Q: How does a small helical binder grip a surface that mixes positive charges, exposed hydrophobic side chains and polar loops? That is the problem posed by this site on a DUF7000 family protein from Flavobacteriaceae.

The target: MQSETKREYIKQINYIKDLRSHFRKEYASDFIFGSLYQGTMDCSYFSLTTQELKKLKLKFVIIFNHELMRFEICLSGQNKNIRKNYWALFKDSNWSKYPLAKSIDNSLSIIDHTLAEQLDFDNEEKLTEQIEVESLKFINEIRGVLEH

The starting minibinder, 69 residues long: DEDDRQLAQILKDRIDSFLEAVRAFEAAASKADFGSPEDREDVADAFEEVKIFYNNVIQQIKFNALLSQ

Computed backbone of the complex, before any changes:
Amino acid sequence: MQSETKREYIKQINYIKDLRSHFRKEYASDFIFGSLYQGTMDCSYFSLTTQELKKLKLKFVIIFNHELMRFEICLSGQNKNIRKNYWALFKDSNWSKYPLAKSIDNSLSIIDHTLAEQLDFDNEEKLTEQIEVESLKFINEIRGVLEH
Amino acid sequence: DEDDRQLAQILKDRIDSFLEAVRAFEAAASKADFGSPEDREDVADAFEEVKIFYNNVIQQIKFNALLSQ
């Protein structure tokens, strides 16, 4: 039981590291990547942004939720004031593509989306393809609003 | 054993990310105009990242110990 949990954790953590490496390799000219955060029983994540969004102190975060066993992506900002300002911008627009955070006061996310559920770590190629496609779709929709 | 070697590598990866955060903080502080509210905010935000990644290292040490029992 403890050995099986240890091996499962190791597999999940290594996958997330490899996922970030895949994005860095394939999209090095498109994005600036943040450091890898690997959690234990909470979440693991890494960030990516563009030159334009970096000037706005905004970033995307790809998140693995260890408790719920799902991948998520969000738009986030460097600090609370940045997040509040852009949350209000999207809320005051006709934005409806992806859900806004219900309460920005306690949220690190401005806009979020579930990338993958019912994960099959035995078919990592398919999982990575799904995460990649859904991530780029989310990113491109938001860049369409914020970049000109 | 192999599982223990993997856990040690995972801890090393946490340490590497913490060191990256420290270097980013040093860079922000070195370039800051402390008369600028924006630059002061950037330095404070970079230090918040250092604290997050420091805590992550501590948590991984505890988690590795738990998994080794």

A: Binder helix 1 lies along a target helix and the loop around target Gln38. Helix 2 shares that loop and reaches target Lys57, Gln78 and Asn79. All structures and binding effects here come from computation, not measurement. Each mutant is built on and compared with the template, the best binder so far.

Q: How does binding shift, if at all, on changing binder aspartate 3 to glutamate?

A: It isn't predicted to shift. The longer acid in helix 1 still rests against target Lys6 and Ile10, though it loses the salt bridge to Arg7. The template stays.

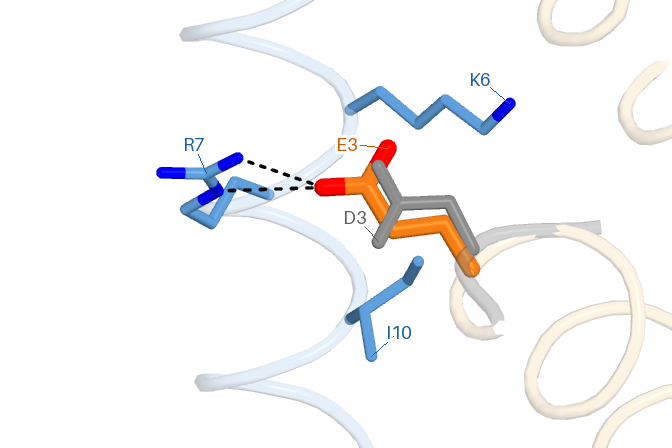
Aspartate 3 to glutamate beside target Lys6, Arg7 and Ile10, with the old side chain gray, the new orange and target residues blue. Here and below, any dashes link polar atoms that lie close in one sampled model; the description keeps to bonds found in a majority of the models.

Q: Is isoleucine 10 to leucine likely to gain or lose affinity?

A: It is predicted to lose some. This helix 1 residue keeps target Ile13 but lets go of target Ile10, while binder Gln60 and Leu67 lose target Tyr9. Isoleucine's branching probably fits better.

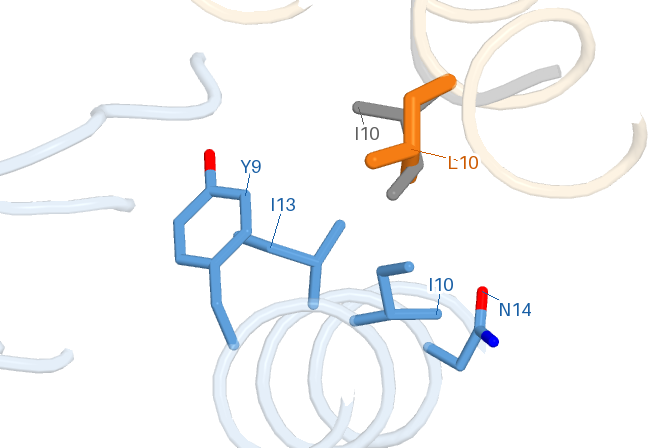
Isoleucine 10 to leucine, with target Tyr9, Ile10, Ile13 and Asn14.

Q: Does binding survive aspartate 13 to glutamate plus phenylalanine 53 to methionine intact?

A: No, modelled binding weakens. In helix 1, Glu13 keeps the salt bridge to target Lys17 but not the packing. In helix 2, Met53 meets only target Tyr37, where the ring also covers Ser35. Either change could be responsible.

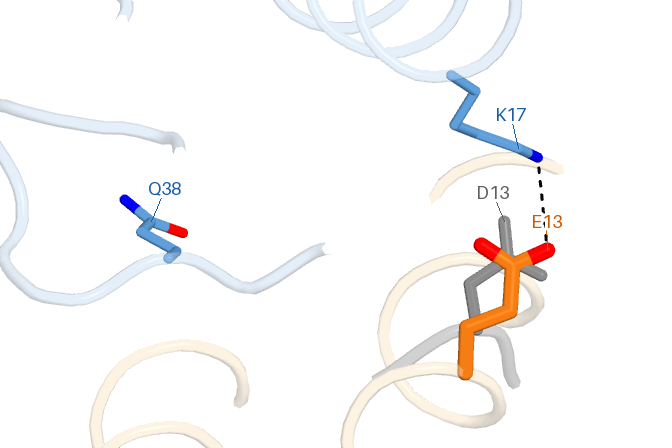
Aspartate 13 to glutamate, with target Lys17 and Gln38.

Q: How would you characterise the impact of aspartate 42 to glutamate?

A: The computed bound state is strongly destabilised. Asp42 in helix 2 forms a salt bridge with target Lys57 and a hydrogen bond with Gln78, and glutamate makes neither. The charge is the same, so the extra length is the likely problem.

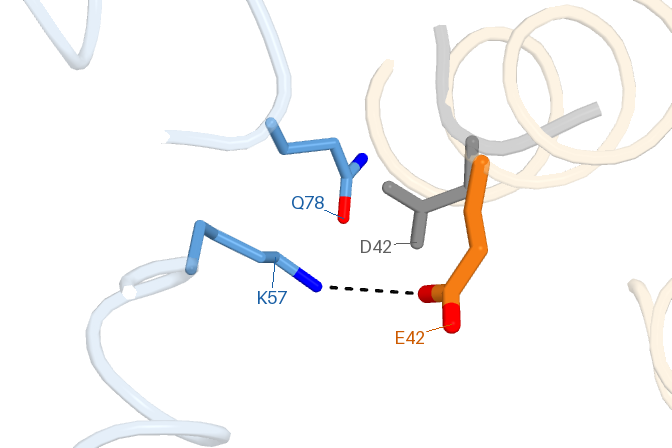
Aspartate 42 to glutamate, with target Lys57 and Gln78.

Q: What is the expected affinity change for aspartate 45 to asparagine?

A: A predicted decrease. Asp45 in helix 2 hydrogen-bonds to target Gln78 and Asn79, whereas asparagine only grazes Gln78. These amides seem to prefer a charged acceptor.

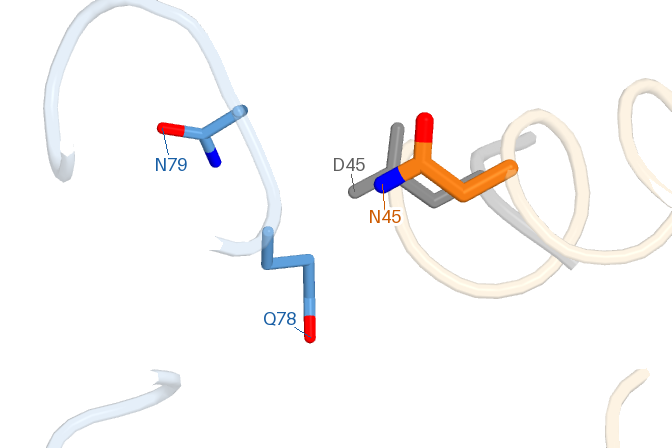
Aspartate 45 to asparagine, with target Gln78 and Asn79.

Q: What's the likely effect of glutamate 41 to glutamine?

A: A predicted gain in binding, and this mutant becomes the template. A hydrogen bond to target Asn79 fades to a slight touch, so the contacts don't explain it. Removing a charge may ease repulsion among the neighbouring acids of helix 2.

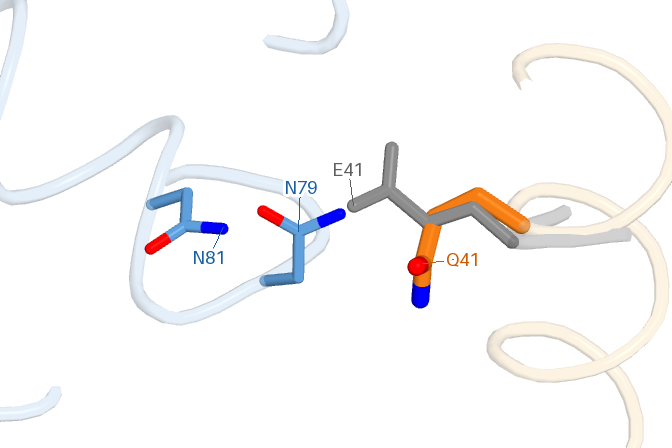
Glutamate 41 to glutamine, with target Asn79 and Asn81.

Q: Can you tell me how binding shifts with glutamine 41 to leucine?

A: Sharply downward, in the prediction. Leucine finds no lasting target contact, and binder Asp45 loses its hold on target Asn79. Leucine is also neutral, so removing charge is not enough; a polar side chain apparently matters here.

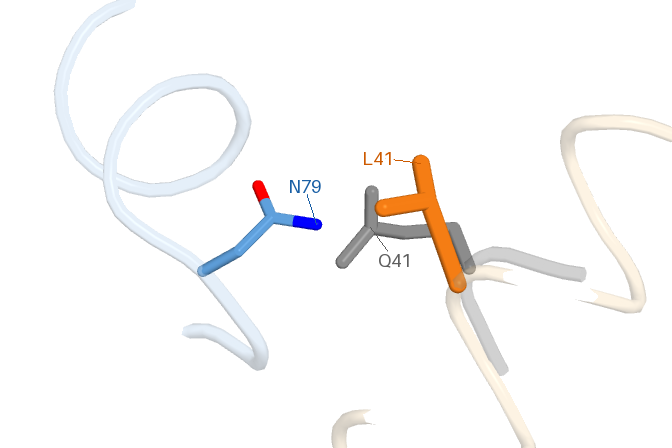
Glutamine 41 to leucine, with target Asn79.

Q: Would aspartate 3 to glutamate with proline 37 to alanine gain or lose affinity?

A: Neither; predicted affinity holds. Binder Glu3 adds a salt bridge to target Arg7, while position 37 in helix 2 has no stable target contact either way. Neither change is kept.

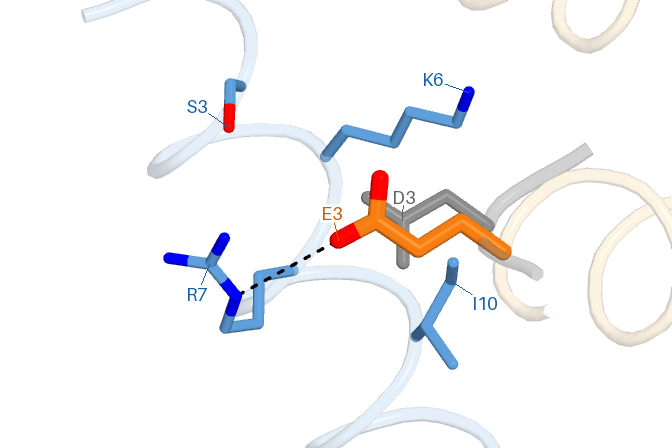
Aspartate 3 to glutamate, with target Ser3, Lys6, Arg7 and Ile10.

Q: Does this template's binding survive aspartate 3 to glutamate alone?

A: Yes, it is predicted to stay intact. The bridge to target Arg7 forms again without benefit, perhaps because water competes for the charges. The template keeps Asp3.

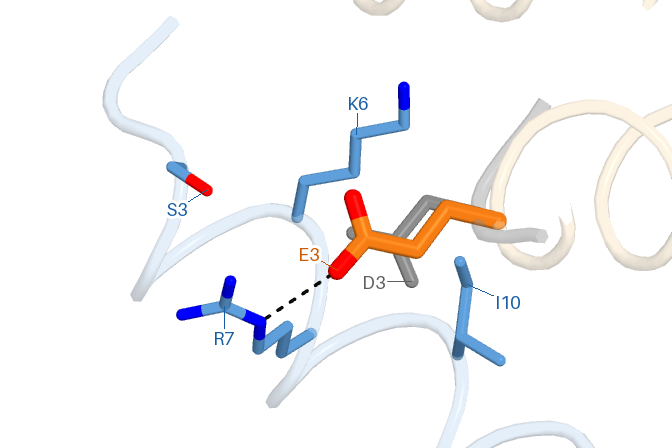
Aspartate 3 to glutamate, near target Lys6, Arg7 and Ile10.

Q: What does aspartate 45 to valine do to the bound state?

A: The modelled complex is strongly destabilised. Valine still leans on target Gln78, but its side chain cannot hydrogen-bond to Gln78 or Asn79. Packing alone appears a poor substitute.

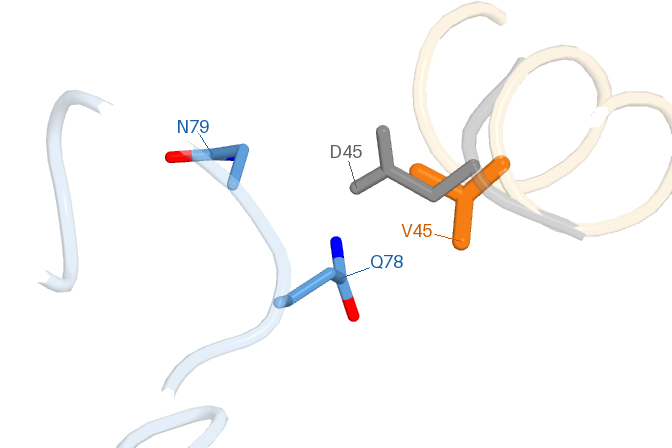
Aspartate 45 to valine, with target Gln78 and Asn79.

Q: What affinity change is expected from aspartate 3 to glutamate plus glutamine 59 to arginine?

A: A computed decrease. Binder Glu3 pairs with target Lys6 and Arg7, while Arg59 in helix 2 brushes target Tyr37, as glutamine does, and also Thr40. Since Glu3 alone makes no difference, arginine is the likelier cause, though the contacts don't show why.

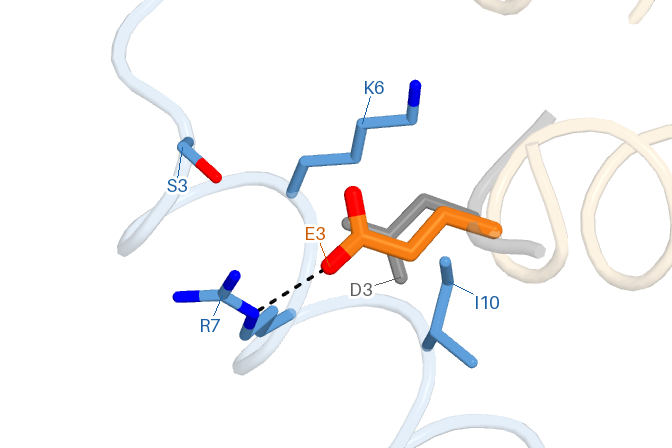
Aspartate 3 to glutamate, beside target Ser3, Lys6, Arg7 and Ile10.

Q: What's the likely effect of asparagine 56 to tyrosine with phenylalanine 63 to threonine?

A: A predicted loss in binding. In helix 2, Tyr56 trades a hydrogen bond to the target's Gln38 backbone for one to target Tyr45. The smaller binder Thr63 keeps target Tyr9 but gives up Thr40 and Met41. The two effects can't be separated.

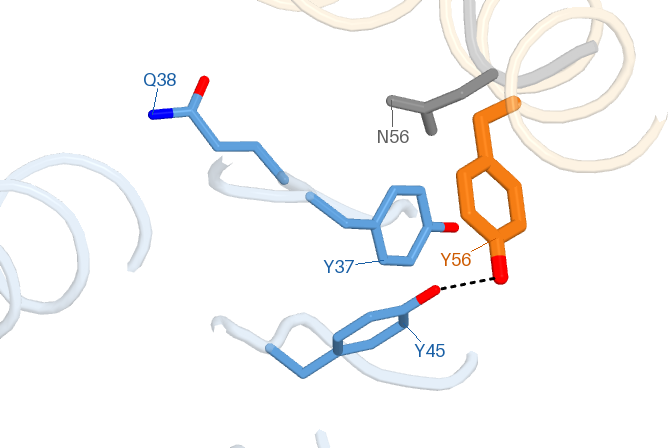
Asparagine 56 to tyrosine, with target Tyr37, Gln38 and Tyr45.

Q: Does binding shift with glutamine 9 to lysine?

A: No shift is predicted, and the template stays. Gln9 in helix 1 only skims target Lys17, so little seems lost when lysine makes no lasting contact.

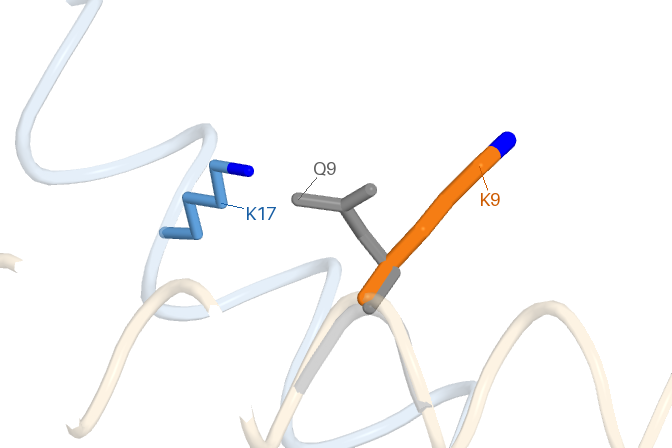
Glutamine 9 to lysine, with target Lys17.

Q: Is arginine 14 to tyrosine with asparagine 56 to tyrosine likely to gain or lose affinity?

A: It is expected to lose a great deal. In helix 1, Tyr14 keeps arginine's hydrogen bonds to the target backbone at Gln38 and Gly39 but drops the one to Tyr9. Binder Tyr56 again swaps target Gln38 for Tyr45. Two rings may crowd this loop, but neither is tested alone.

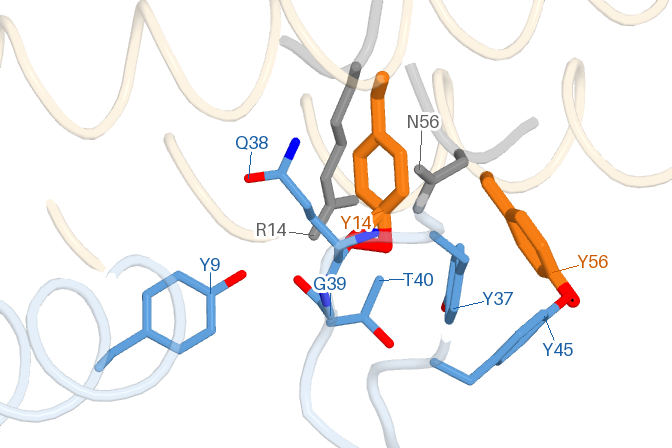
Arginine 14 and asparagine 56 to tyrosine, with target Tyr9, Tyr37, Gln38, Gly39 and Tyr45.

Q: Does binding survive aspartate 3 to glutamate plus arginine 14 to serine?

A: Yes, and predicted binding improves greatly, so both changes join Gln41 in the template. Binder Glu3 bridges to target Arg7, but does that alone without benefit, which points to Ser14 or the combination.

Serine gives up arginine's hydrogen bonds to target Tyr9 and the loop backbone. Instead, the binder backbone at Ile10 and Ser14 bonds to target Gln38, and binder Asn56 switches from the backbone of target Gln38 to that of Gly39. A small side chain plausibly lets the loop settle against helix 1.

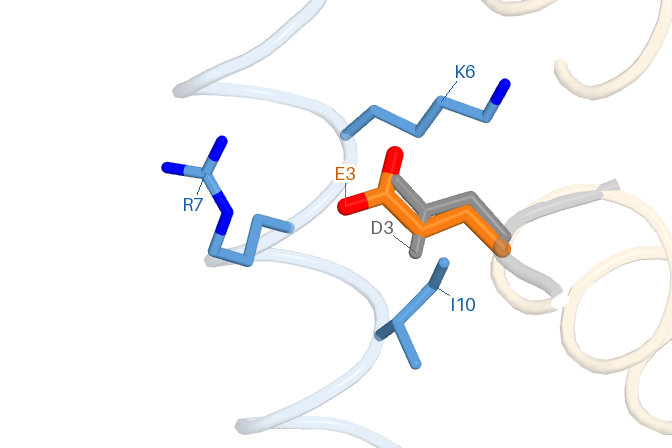
Aspartate 3 to glutamate, with target Lys6, Arg7 and Ile10.

Q: How would you characterise phenylalanine 63 to valine with leucine 67 to glutamine?

A: The complex's computed stability is about unaltered, so neither is kept. Both helix 2 positions leave target Tyr9, and binder Val63 loses target Met41 and scarcely reaches Thr40. New polar contacts may compensate: binder Gln67 and Glu3 bond to target Lys6, and binder Glu49 pairs with target Lys59.

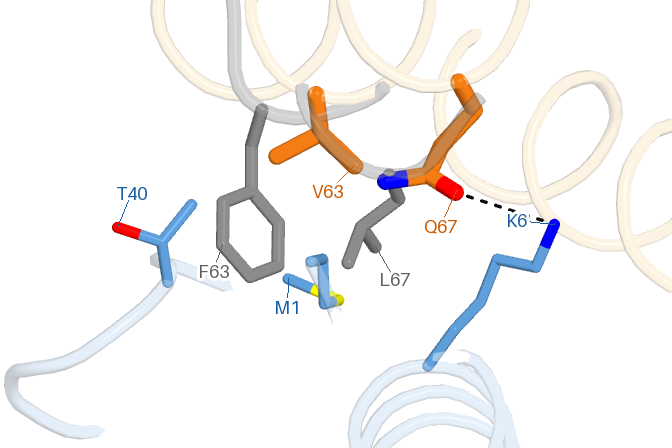
Leucine 67 to glutamine and phenylalanine 63 to valine, with target Met1, Lys6 and Thr40 and the old binder overlaid on the new pose.

Q: What is the expected affinity change for glutamine 6 to threonine plus phenylalanine 53 to leucine?

A: A large predicted decrease. The shorter Thr6 in helix 1 loses the hydrogen bond to target Asn14. Binder Leu53 keeps target Tyr37 but not Ser35 or Leu36, and binder Ser14 loses target Gln38. Either change could dominate.

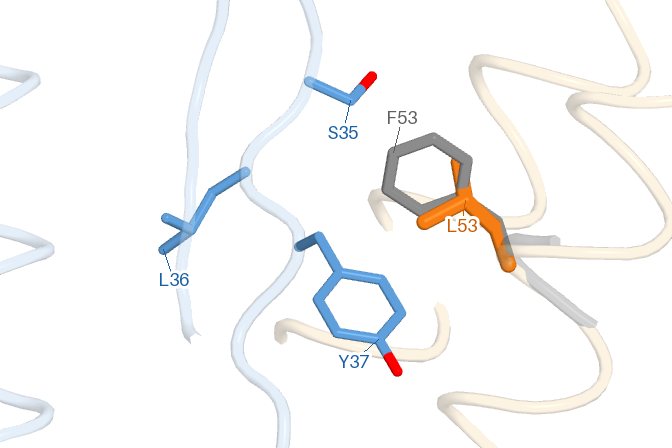
Phenylalanine 53 to leucine, with target Ser35, Leu36 and Tyr37.

Q: What's the likely effect of aspartate 45 to glutamine?

A: A modelled loss in binding. Glutamine lies against target Gln78 without hydrogen-bonding to it or Asn79. Like the asparagine and valine mutants, this suggests the site needs the carboxylate.

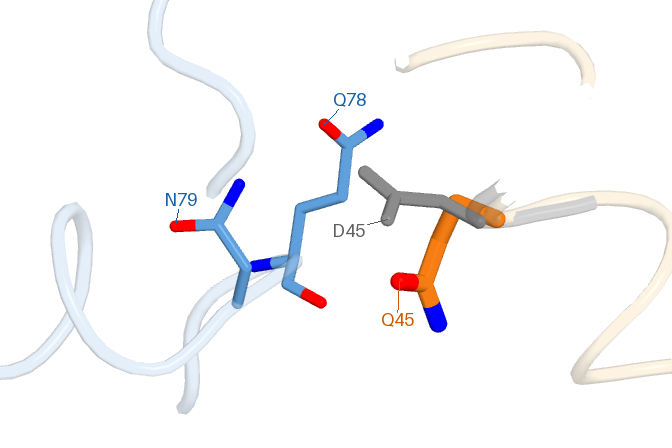
Aspartate 45 to glutamine, with target Gln78 and Asn79.

Q: How does binding shift, if at all, with aspartate 13 to asparagine and glutamate 38 to tyrosine?

A: It isn't expected to shift, and the template stays. Helix 1 loses its salt bridge to target Lys17, and position 38 in helix 2 loses its bridge to target Lys57. Those pairs may contribute little.

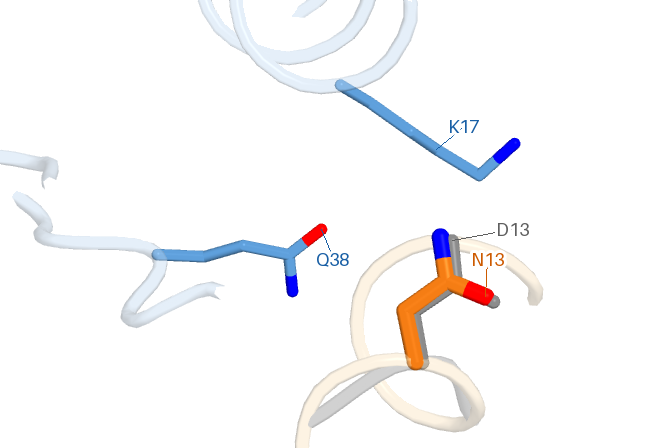
Aspartate 13 to asparagine, with target Lys17 and Gln38.

Q: Which design is best overall?

A: The one carrying aspartate 3 to glutamate, arginine 14 to serine and glutamate 41 to glutamine. It is predicted to bind far better than the start, with a confidently modelled interface.

Its sequence: DEEDRQLAQILKDSIDSFLEAVRAFEAAASKADFGSPEDRQDVADAFEEVKIFYNNVIQQIKFNALLSQ

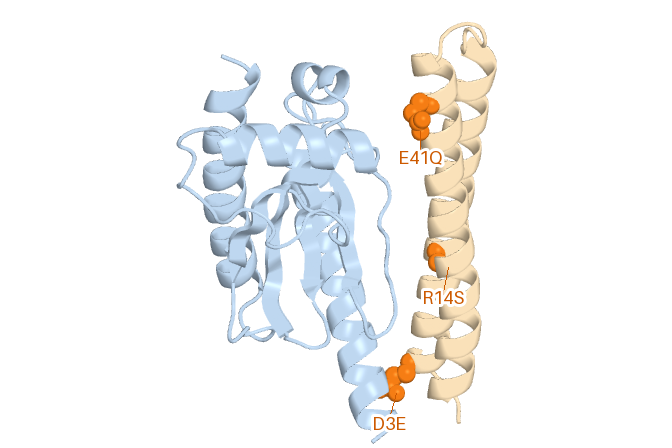
The whole final complex, with the target pale blue, the binder pale orange and the changed side chains as orange spheres.

Q: What does this target want from a binder?

A: The predictions favor aspartates at binder positions 42 and 45, facing target Lys57, Gln78 and Asn79, with a neutral, polar glutamine at 41. They favor isoleucine at 10 against the target helix and, at least alongside binder Glu3, a small serine at 14 beside target Gln38. Paired changes suggest keeping the binder's Phe53 ring and its hydrogen-bonding amides, Gln6 and Asn56.

They disfavor a longer acid at binder position 42, an uncharged residue at 45, leucine at 10 or 41, tyrosines together at 14 and 56, and probably arginine at 59. Salt bridges from binder positions 3, 13 and 38 seem to matter less than a close polar fit against the target's loops.